# Fitting a helical minibinder to an archaeal uL30-like protein

The target is an archaeal protein containing a large ribosomal subunit protein uL30-like ferredoxin-like fold domain.

Target sequence: MICIIRIKGQVGINKDVKETLFRLRLRRKYSCITLETTKENMGMLKKVRSFVSYGEISKETYEELLKKRGKKVQGKLKPFFRLHPPRGGAETKVHYPKGILGENKEMDKLVGRML

Starting minibinder, 91 residues: DEELFNALNRFFNEADNELDIFYYYLRRSKNPKLKKRIREAIDFFDEYADKIYDAVDNGMEPEDLAELVEEFSDKMLEEYIEAMREIIRDQ

Here is the predicted structure of the unmutated complex.
């Protein structure tokens, strides 16, 4: 399961990237989604990778995400989560491991810091 | 409409940055009443943003959408001022 968190705002984003972020429900900074690892999903992720943090999360991390940030409208879970800025701060303009942009091999840890 | 889409994204991006002070005090305050008030303000903002994007998804006319955004801006300002007043009172 891939977790994706919108990090960068709107400056200098081309139209295809904007549309892809919108379709993924990554419309606001610190919006978060989870996706199954399929070729289609990885293709969309590739388009937006410079604007997000992403990586695999454990079942335990997903359960905590649902518990603390899951919201239902008319009995249906919203297709996205709203996260808080990371506790302890983060370099949002620098790639992992120094910052949080792009592929993050410790994604469970980052998600936990944003709950 | 691409221009409308871009304007909304800029508006919310700027508004989200204004909430940074709320996240700061939410984490540092030991006053449970203040923390609750701040969470309510953040939740209010999130809920209204969802309403605006839902209106876009449902094809709301630009004139009606502009009125909804203006209403949101007014109510968000009220929530911001009230939450900031509580923060100042707690200092």
């Amino acid at each position: 399961m891939i977790c994706i968190i919108r990090i960068k705002g709107q400056v200098g984003i081309n139209k295809d990237v904007k549309e892809t972020l919108f379709r993924l429900r990554l419309r606001r900074k610190y919006s978060c989604i989870t996706l199954e690892t399929t070729k289609e999903n990885m293709g969309m992720l590739k388009k937006v990778r410079s604007f997000v943090s992403y990586g695999e999360i454990s079942k335990e991390t997903y359960e905590e995400l649902l518990k603390k940030r899951g919201k239902k409208v008319q009995g249906k879970l919203k297709p996205f989560f709203r996260l808080h800025p990371p506790r302890g701060g983060a370099e949002t303009k620098v790639h992992y491991p120094k910052g949080i942009l792009g592929e993050n091999k410790e994604m469970d840890k980052l998600v936990g810091r944003m709950l | 409409d691409e221009e409308l889409f871009n304007a909304l994204n800029r508006f919310f991006n700027e508004a989200d940055n204004e909430l940074d002070i709320f996240y700061y005090y939410l984490r540092r305050s030991k006053n449970p009443k203040l923390k609750k008030r701040i969470r309510e303000a953040i939740d209010f903002f999130d809920e209204y943003a969802d309403k605006i994007y839902d209106a876009v998804d449902n094809g709301m006319e630009p004139e009606d959408l502009a009125e909804l955004v203006e209403e949101f801006s007014d109510k968000m300002l009220e929530e911001y001022i009230e939450a900031m007043r509580e923060i100042i009172r707690d200092q």

The site is rich in positive charge. A target helix presents K15, K18 and F22, a loop carries R25, R27, R28 and K29, and another stretch runs from K78 through R82 to R87. Target Q10 sits in a separate loop. The binder meets this surface with helices 1 and 2.

Nothing here is measured in a lab: the structures and the effects of all changes are computer predictions. Each round alters the working design, meaning the best binder so far, and is compared with it.

## The target's arginines and the surrounding loops

Round 1 makes F5Y/D43E/D46T. On helix 1, F5 rests against target K18 and F22. On helix 2, D43 grazes target K71, and D46 forms salt bridges with target R28 and R82. Predicted binding is greatly reduced, and the binder cannot be placed reliably. Losing the charge at position 46 is a plausible cause, though the other changes may contribute.

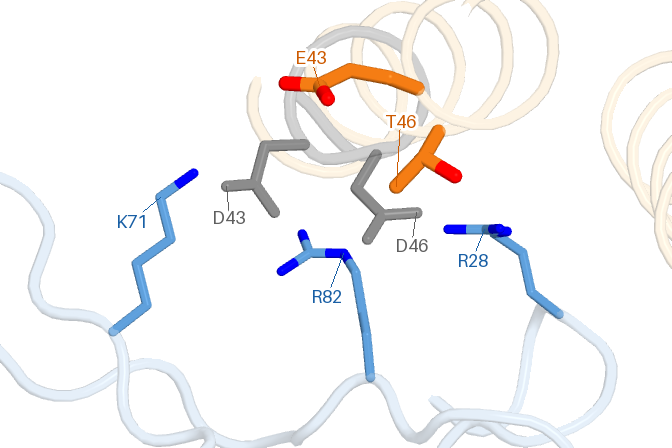
D46T and D43E near target R28, K71 and R82, with old side chains in gray, new ones in orange and target residues in blue. Throughout, dashed lines are the polar contacts of just the one model drawn; some don't hold up in repeat predictions, and the text doesn't count them.

Round 2 tries N9T/R27A/F45H. Binder N9 lies against target Q10, and F45 against target R28, while the binder's own R27 hydrogen-bonds to the backbone of target P85. This variant is predicted to bind more weakly. The binder shifts, T9 and H45 make only glancing contact, and A27 has no lasting partner. New contacts, including a salt bridge from binder D57 to target R25, apparently fail to compensate.

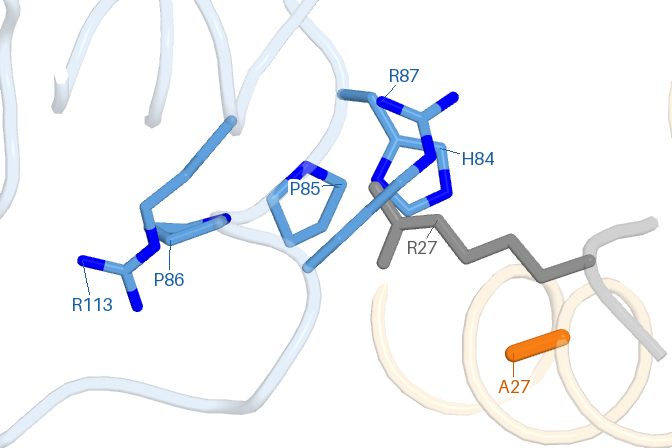
Binder R27A beside target H84, P85, P86 and R87.

Round 3 combines L26K/R27A/D46G. L26 only brushes target H84, whereas binder R27 holds the target's P85 backbone and D46 pairs with target R28 and R82. The predicted effect is strongly negative, with no dependable binding position. Removing polar anchors from both helices may be too much, and glycine could also loosen helix 2.

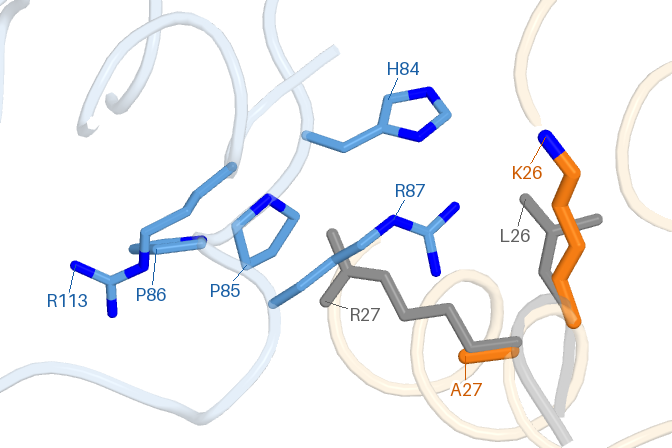
Binder R27A and L26K, overlaid on the earlier design's pose, near target H84, P85 and R87.

Round 4 makes D46N alone, replacing the acid that pairs with target R28 and R82 with a neutral amide of similar shape. Predicted binding is reduced. N46 still hydrogen-bonds to target R28 and touches R82, but the salt bridges are gone. This suggests that the charge itself matters here.

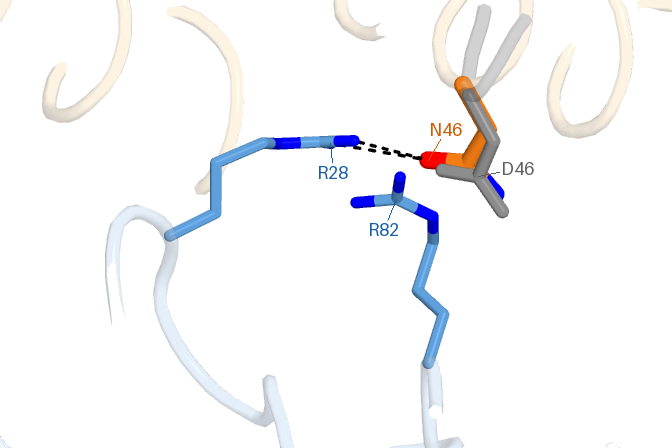
D46N with target R28 and R82.

Round 5 brings R10D/N13Q/A49I. Binder R10 and N13 skim the target's Q10 loop, and the small A49 sits against target R28. The design is predicted to bind far more weakly, and its placement becomes uncertain. A branched isoleucine might crowd target R28, but its effect cannot be separated from the others.

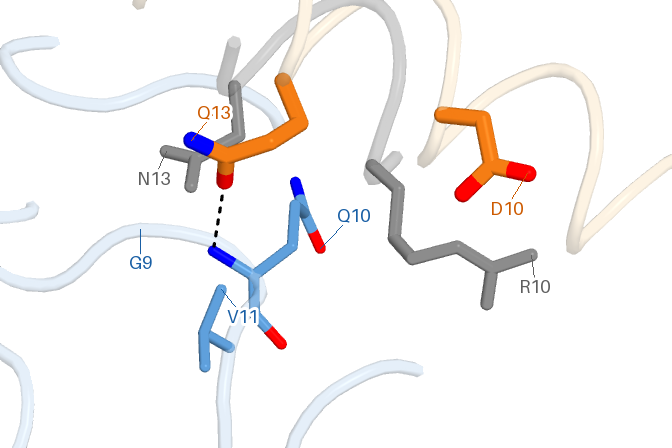
N13Q and R10D beside target G9, Q10 and V11.

Round 6 tests N13D/D43A/D46N. N13 lightly touches target G9 and Q10, D43 grazes target K71, and D46 bridges target R28 and R82. Predicted binding falls sharply, and no clear arrangement of the complex emerges. D46N costs less by itself, so N13D, D43A or both probably add to the damage.

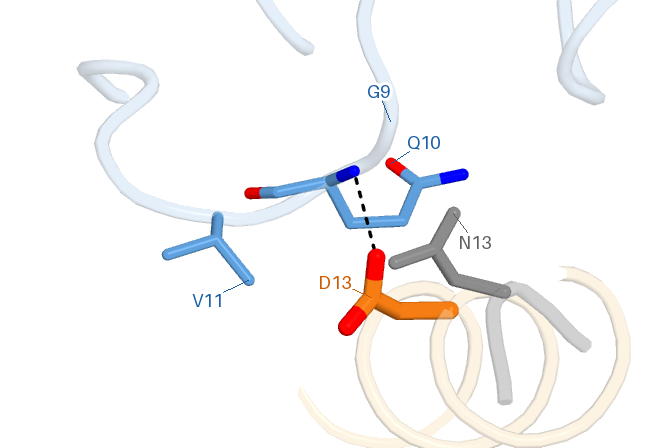
N13D next to target G9, Q10 and V11.

## The target's R25–K29 loop and Q10

Round 7, still working from the starting sequence, makes F12L/Y53E/M76L. Y53 on helix 2 lies against target F22, R27 and R28. Neither F12 on helix 1 nor M76 on helix 3 has a steady target contact. The variant is predicted to bind more tightly and becomes the working design.

E53 forms salt bridges with target R25 and R27, L12 settles against target R28, and binder D16 gains a hydrogen bond to the backbone of target K29. L76 stays off the interface. An acid seems well suited to this cluster of arginines, and leucine can cover an arginine's hydrocarbon stem, but no single change can take the credit.

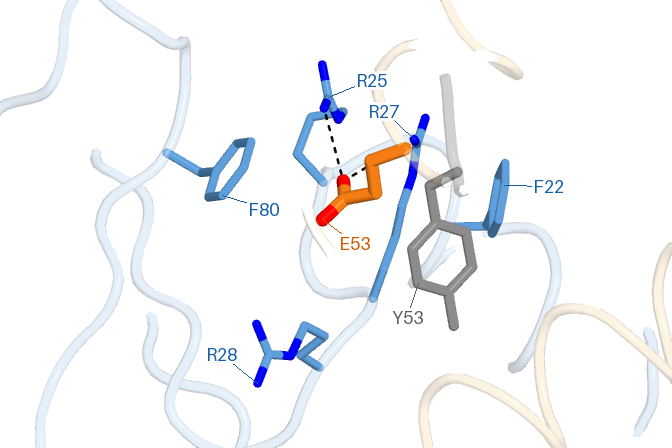
Y53E among target F22, R25, R27, R28 and F80.

Round 8 applies D16E/R27L/D54W. D16 holds target R28 by a salt bridge and K29 by its backbone, binder R27 bonds to target P85, and D54 brushes target K78. The predicted effect is negative. E16 turns toward target G9 and Q10, L27 touches target H84 without the old hydrogen bond, and W54 finds no steady partner. Glutamate's extra length may spoil the fit at position 16 even though the charge is kept.

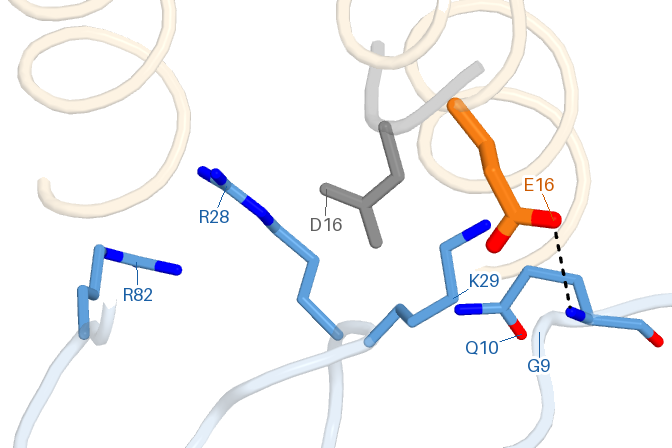
D16E with target G9, Q10, R28 and K29.

Round 9 changes only N9, which now hydrogen-bonds to target Q10. With N9R, predicted binding is much weaker. The arginine lies against target K18 instead, and binder F5 loses contact with target K18 and E19. The lost hydrogen bond probably matters, compounded by a long, positive side chain next to a lysine.

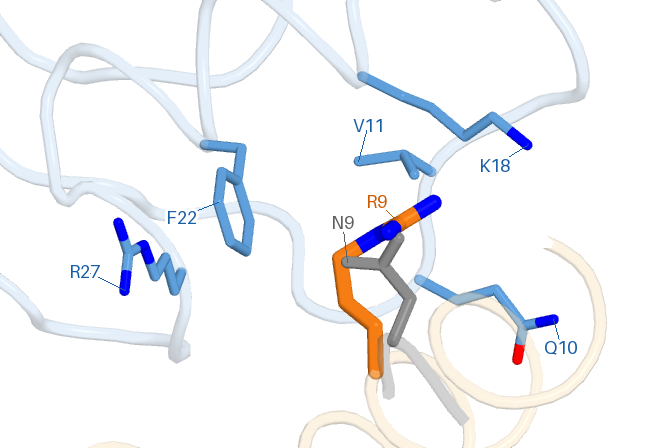
N9R near target Q10, K18 and F22.

Round 10 introduces F5W/D16P/R27V along helix 1. F5 covers target K18, E19 and F22, D16 grips target R28 and K29, and binder R27 reaches target P85. The predicted effect is large and negative, leaving no trustworthy view of the contacts. Proline both removes the acid and tends to break helices, making it a likely contributor.

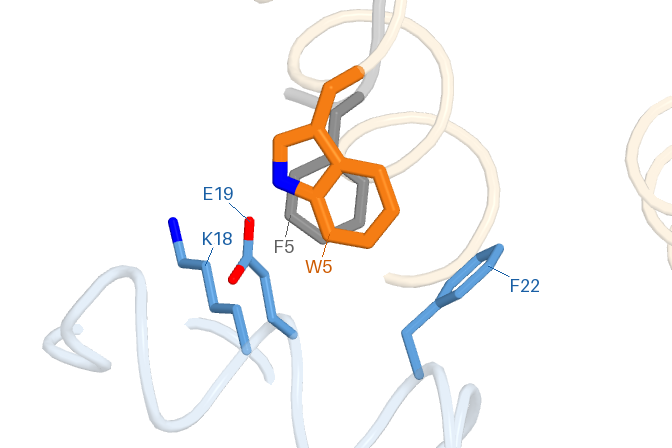
F5W facing target K18, E19 and F22.

Round 11 makes N9V, swapping the amide that bonds to target Q10 for a small hydrophobic group. The binder is predicted to bind more weakly. V9 touches target Q10 and F22, but its side chain cannot hydrogen-bond, and F5 again slips off target K18 and E19. Together with N9R, this suggests that asparagine helps position helix 1.

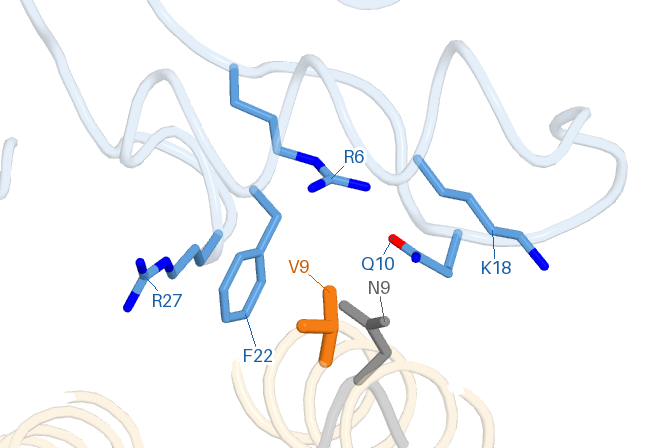
N9V near target Q10, K18 and F22.

Round 12 tries N9V/E53D/V56I. Besides the bond from N9 to target Q10, this involves E53's salt bridges to target R25 and R27 and V56's contact with target F22. Predicted binding is reduced. V9 still touches target Q10 and I56 still meets F22, but D53 pairs only with target R27. The shorter acid may not reach far enough, although N9V alone could account for the outcome.

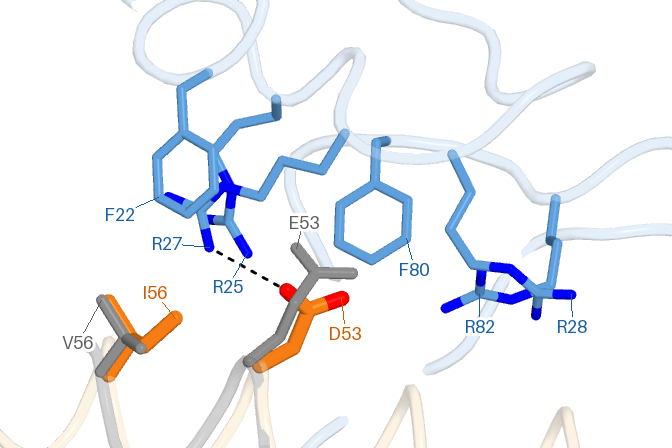
E53D and V56I beside target F22, R25 and R27.

## The binder's helices, from rim to center

Round 13 reverses a charge on helix 3 with E71K, at a position with no steady target contact. The predicted effect is negative. The new lysine also stays clear of the target, while binder F5 loses touch with target E19 and binder R27 moves toward target R87. Direct contacts do not explain the result, though a less negative binder may be less attracted to this positive site.

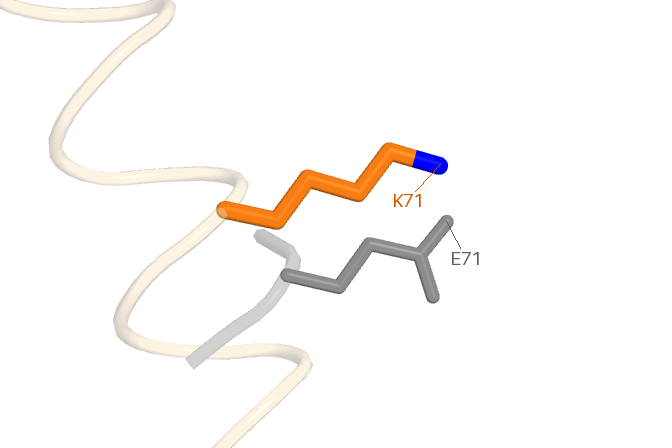
Binder E71K, with no target residue close enough to be drawn.

Round 14 makes D16Q/E53W/D54Q. D16 pairs with target R28, E53 pairs with target R25 and R27, and D54 sits at the edge of target K78. Predicted binding is greatly reduced, and the binder has no well-defined position. Stripping these acids from a face that meets so many basic residues is the likely reason, perhaps worsened by tryptophan's bulk.

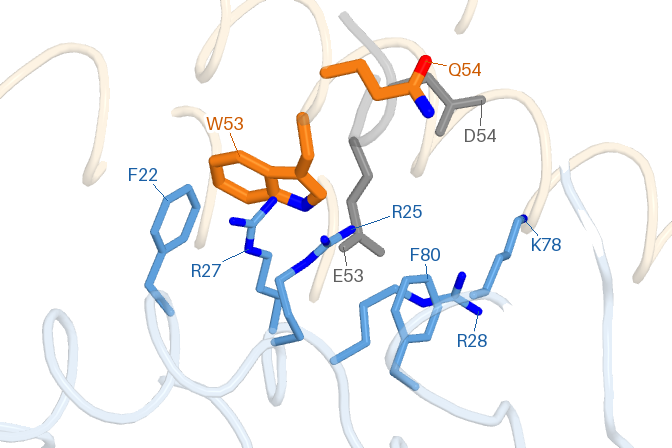
E53W and D54Q near target R25, R27, K78 and F80.

Round 15 tests D46I, where the working design has a salt bridge to target R28. This variant is predicted to bind far more weakly. I46 only grazes target R82, and binder E53 loses its salt bridge to target R27. Isoleucine offers neither charge nor side-chain hydrogen bonds, which may explain why it costs more than asparagine does in the starting design.

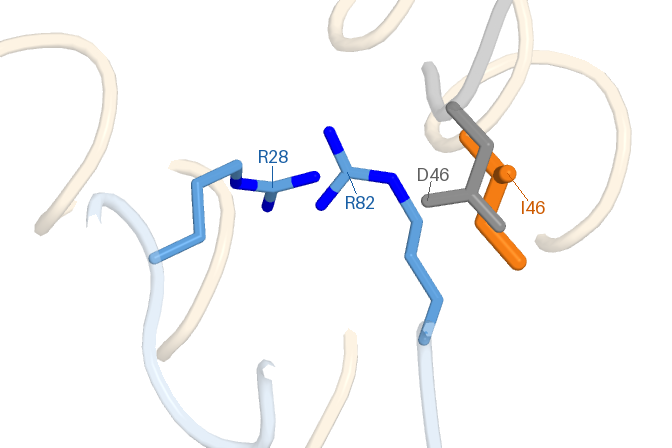
D46I with target R28 and R82.

Round 16 combines E2S/Y23V/V56I. E2 forms a salt bridge with target K15, Y23 leans on target P85, and V56 touches target F22. The predicted effect is strongly negative. V23 contacts target H84 and P85, but S2 and I56 have no steady partners, and binder F5 and L12 both lose contacts. Since I56 does reach target F22 in round 12, its disengagement here probably depends on the accompanying changes.

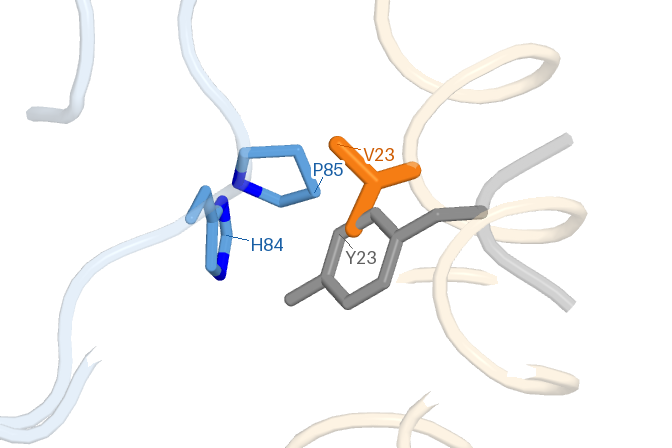
Y23V beside target H84 and P85.

Round 17 makes N13G, removing a helix 1 side chain that rests on target Q10. Predicted binding is improved, and the change joins the working design. G13 hardly meets target Q10, while farther along the helix binder R27 gains a hydrogen bond to the backbone of target P86 and contact with R87. Glycine usually destabilizes a helix, but here the extra room may let the binder settle more favorably.

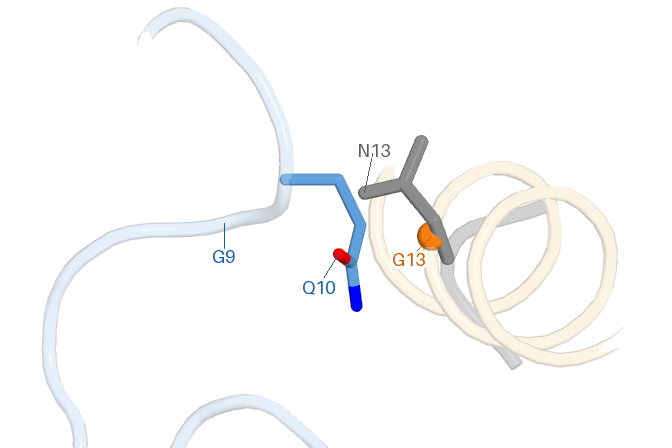
N13G next to target G9 and Q10.

Round 18 tries D46Y, replacing an aspartate that now bridges target R28 and R82. Predicted binding drops steeply. The tyrosine lies against target R82 without the salt bridges, and binder F5, L12 and R27 each lose some contact. As with the other replacements at this position, the missing negative charge is the simplest explanation.

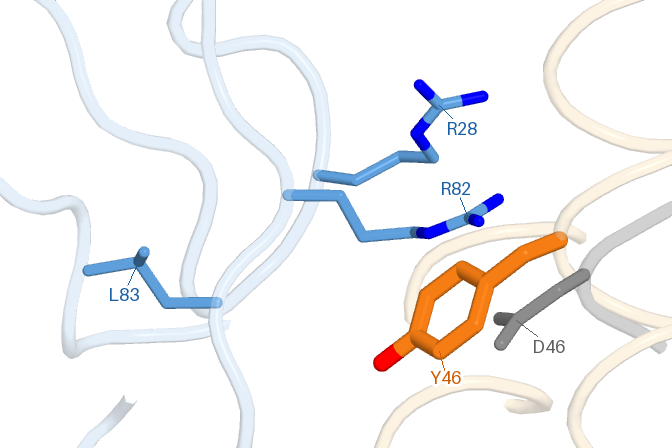
D46Y with target R28, R82 and L83.

## The whole interface

The best design comes from round 17 and carries F12L/N13G/Y53E/M76L. It is predicted to bind much more tightly than the start, with a confidently modelled interface.

Final sequence: DEELFNALNRFLGEADNELDIFYYYLRRSKNPKLKKRIREAIDFFDEYADKIEDAVDNGMEPEDLAELVEEFSDKLLEEYIEAMREIIRDQ

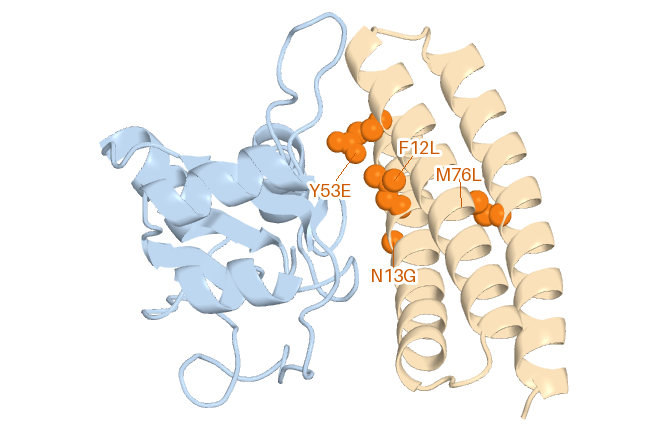
The final complex, with the target in pale blue, the binder in pale orange and the side chains that differ from the start as orange spheres.

Above all, the predictions favor well-placed acids opposite the target's arginines and lysines. Binder D46, facing target R28 and R82, is the best-supported case, since amide, aliphatic and aromatic replacements each reduce predicted binding. D16 engages target R28 and the K29 backbone, while E53 and D57 cover target R25 and R27. Binder D20 and D54 extend the pattern to target K29 and K78, respectively.

Around these charges, the favored design sets nonpolar surfaces against the target: F5 and V56 on target F22, L12 and the small A49 on target R28, and Y23 on target P85. Binder R27 supplies hydrogen bonds to the backbone of target P85 and P86. None of these positions is changed alone, so their individual preferences are less certain. Near target Q10 the evidence is more direct, favoring a hydrogen-bonding asparagine at binder position 9 and glycine at 13.

The predictions argue against neutralizing the interface acids, adding positive charge at binder positions 9 or 71, and trading a polar anchor for hydrophobic bulk. Even swaps between aspartate and glutamate deserve caution, because an acid appears to need the right reach as well as the right charge.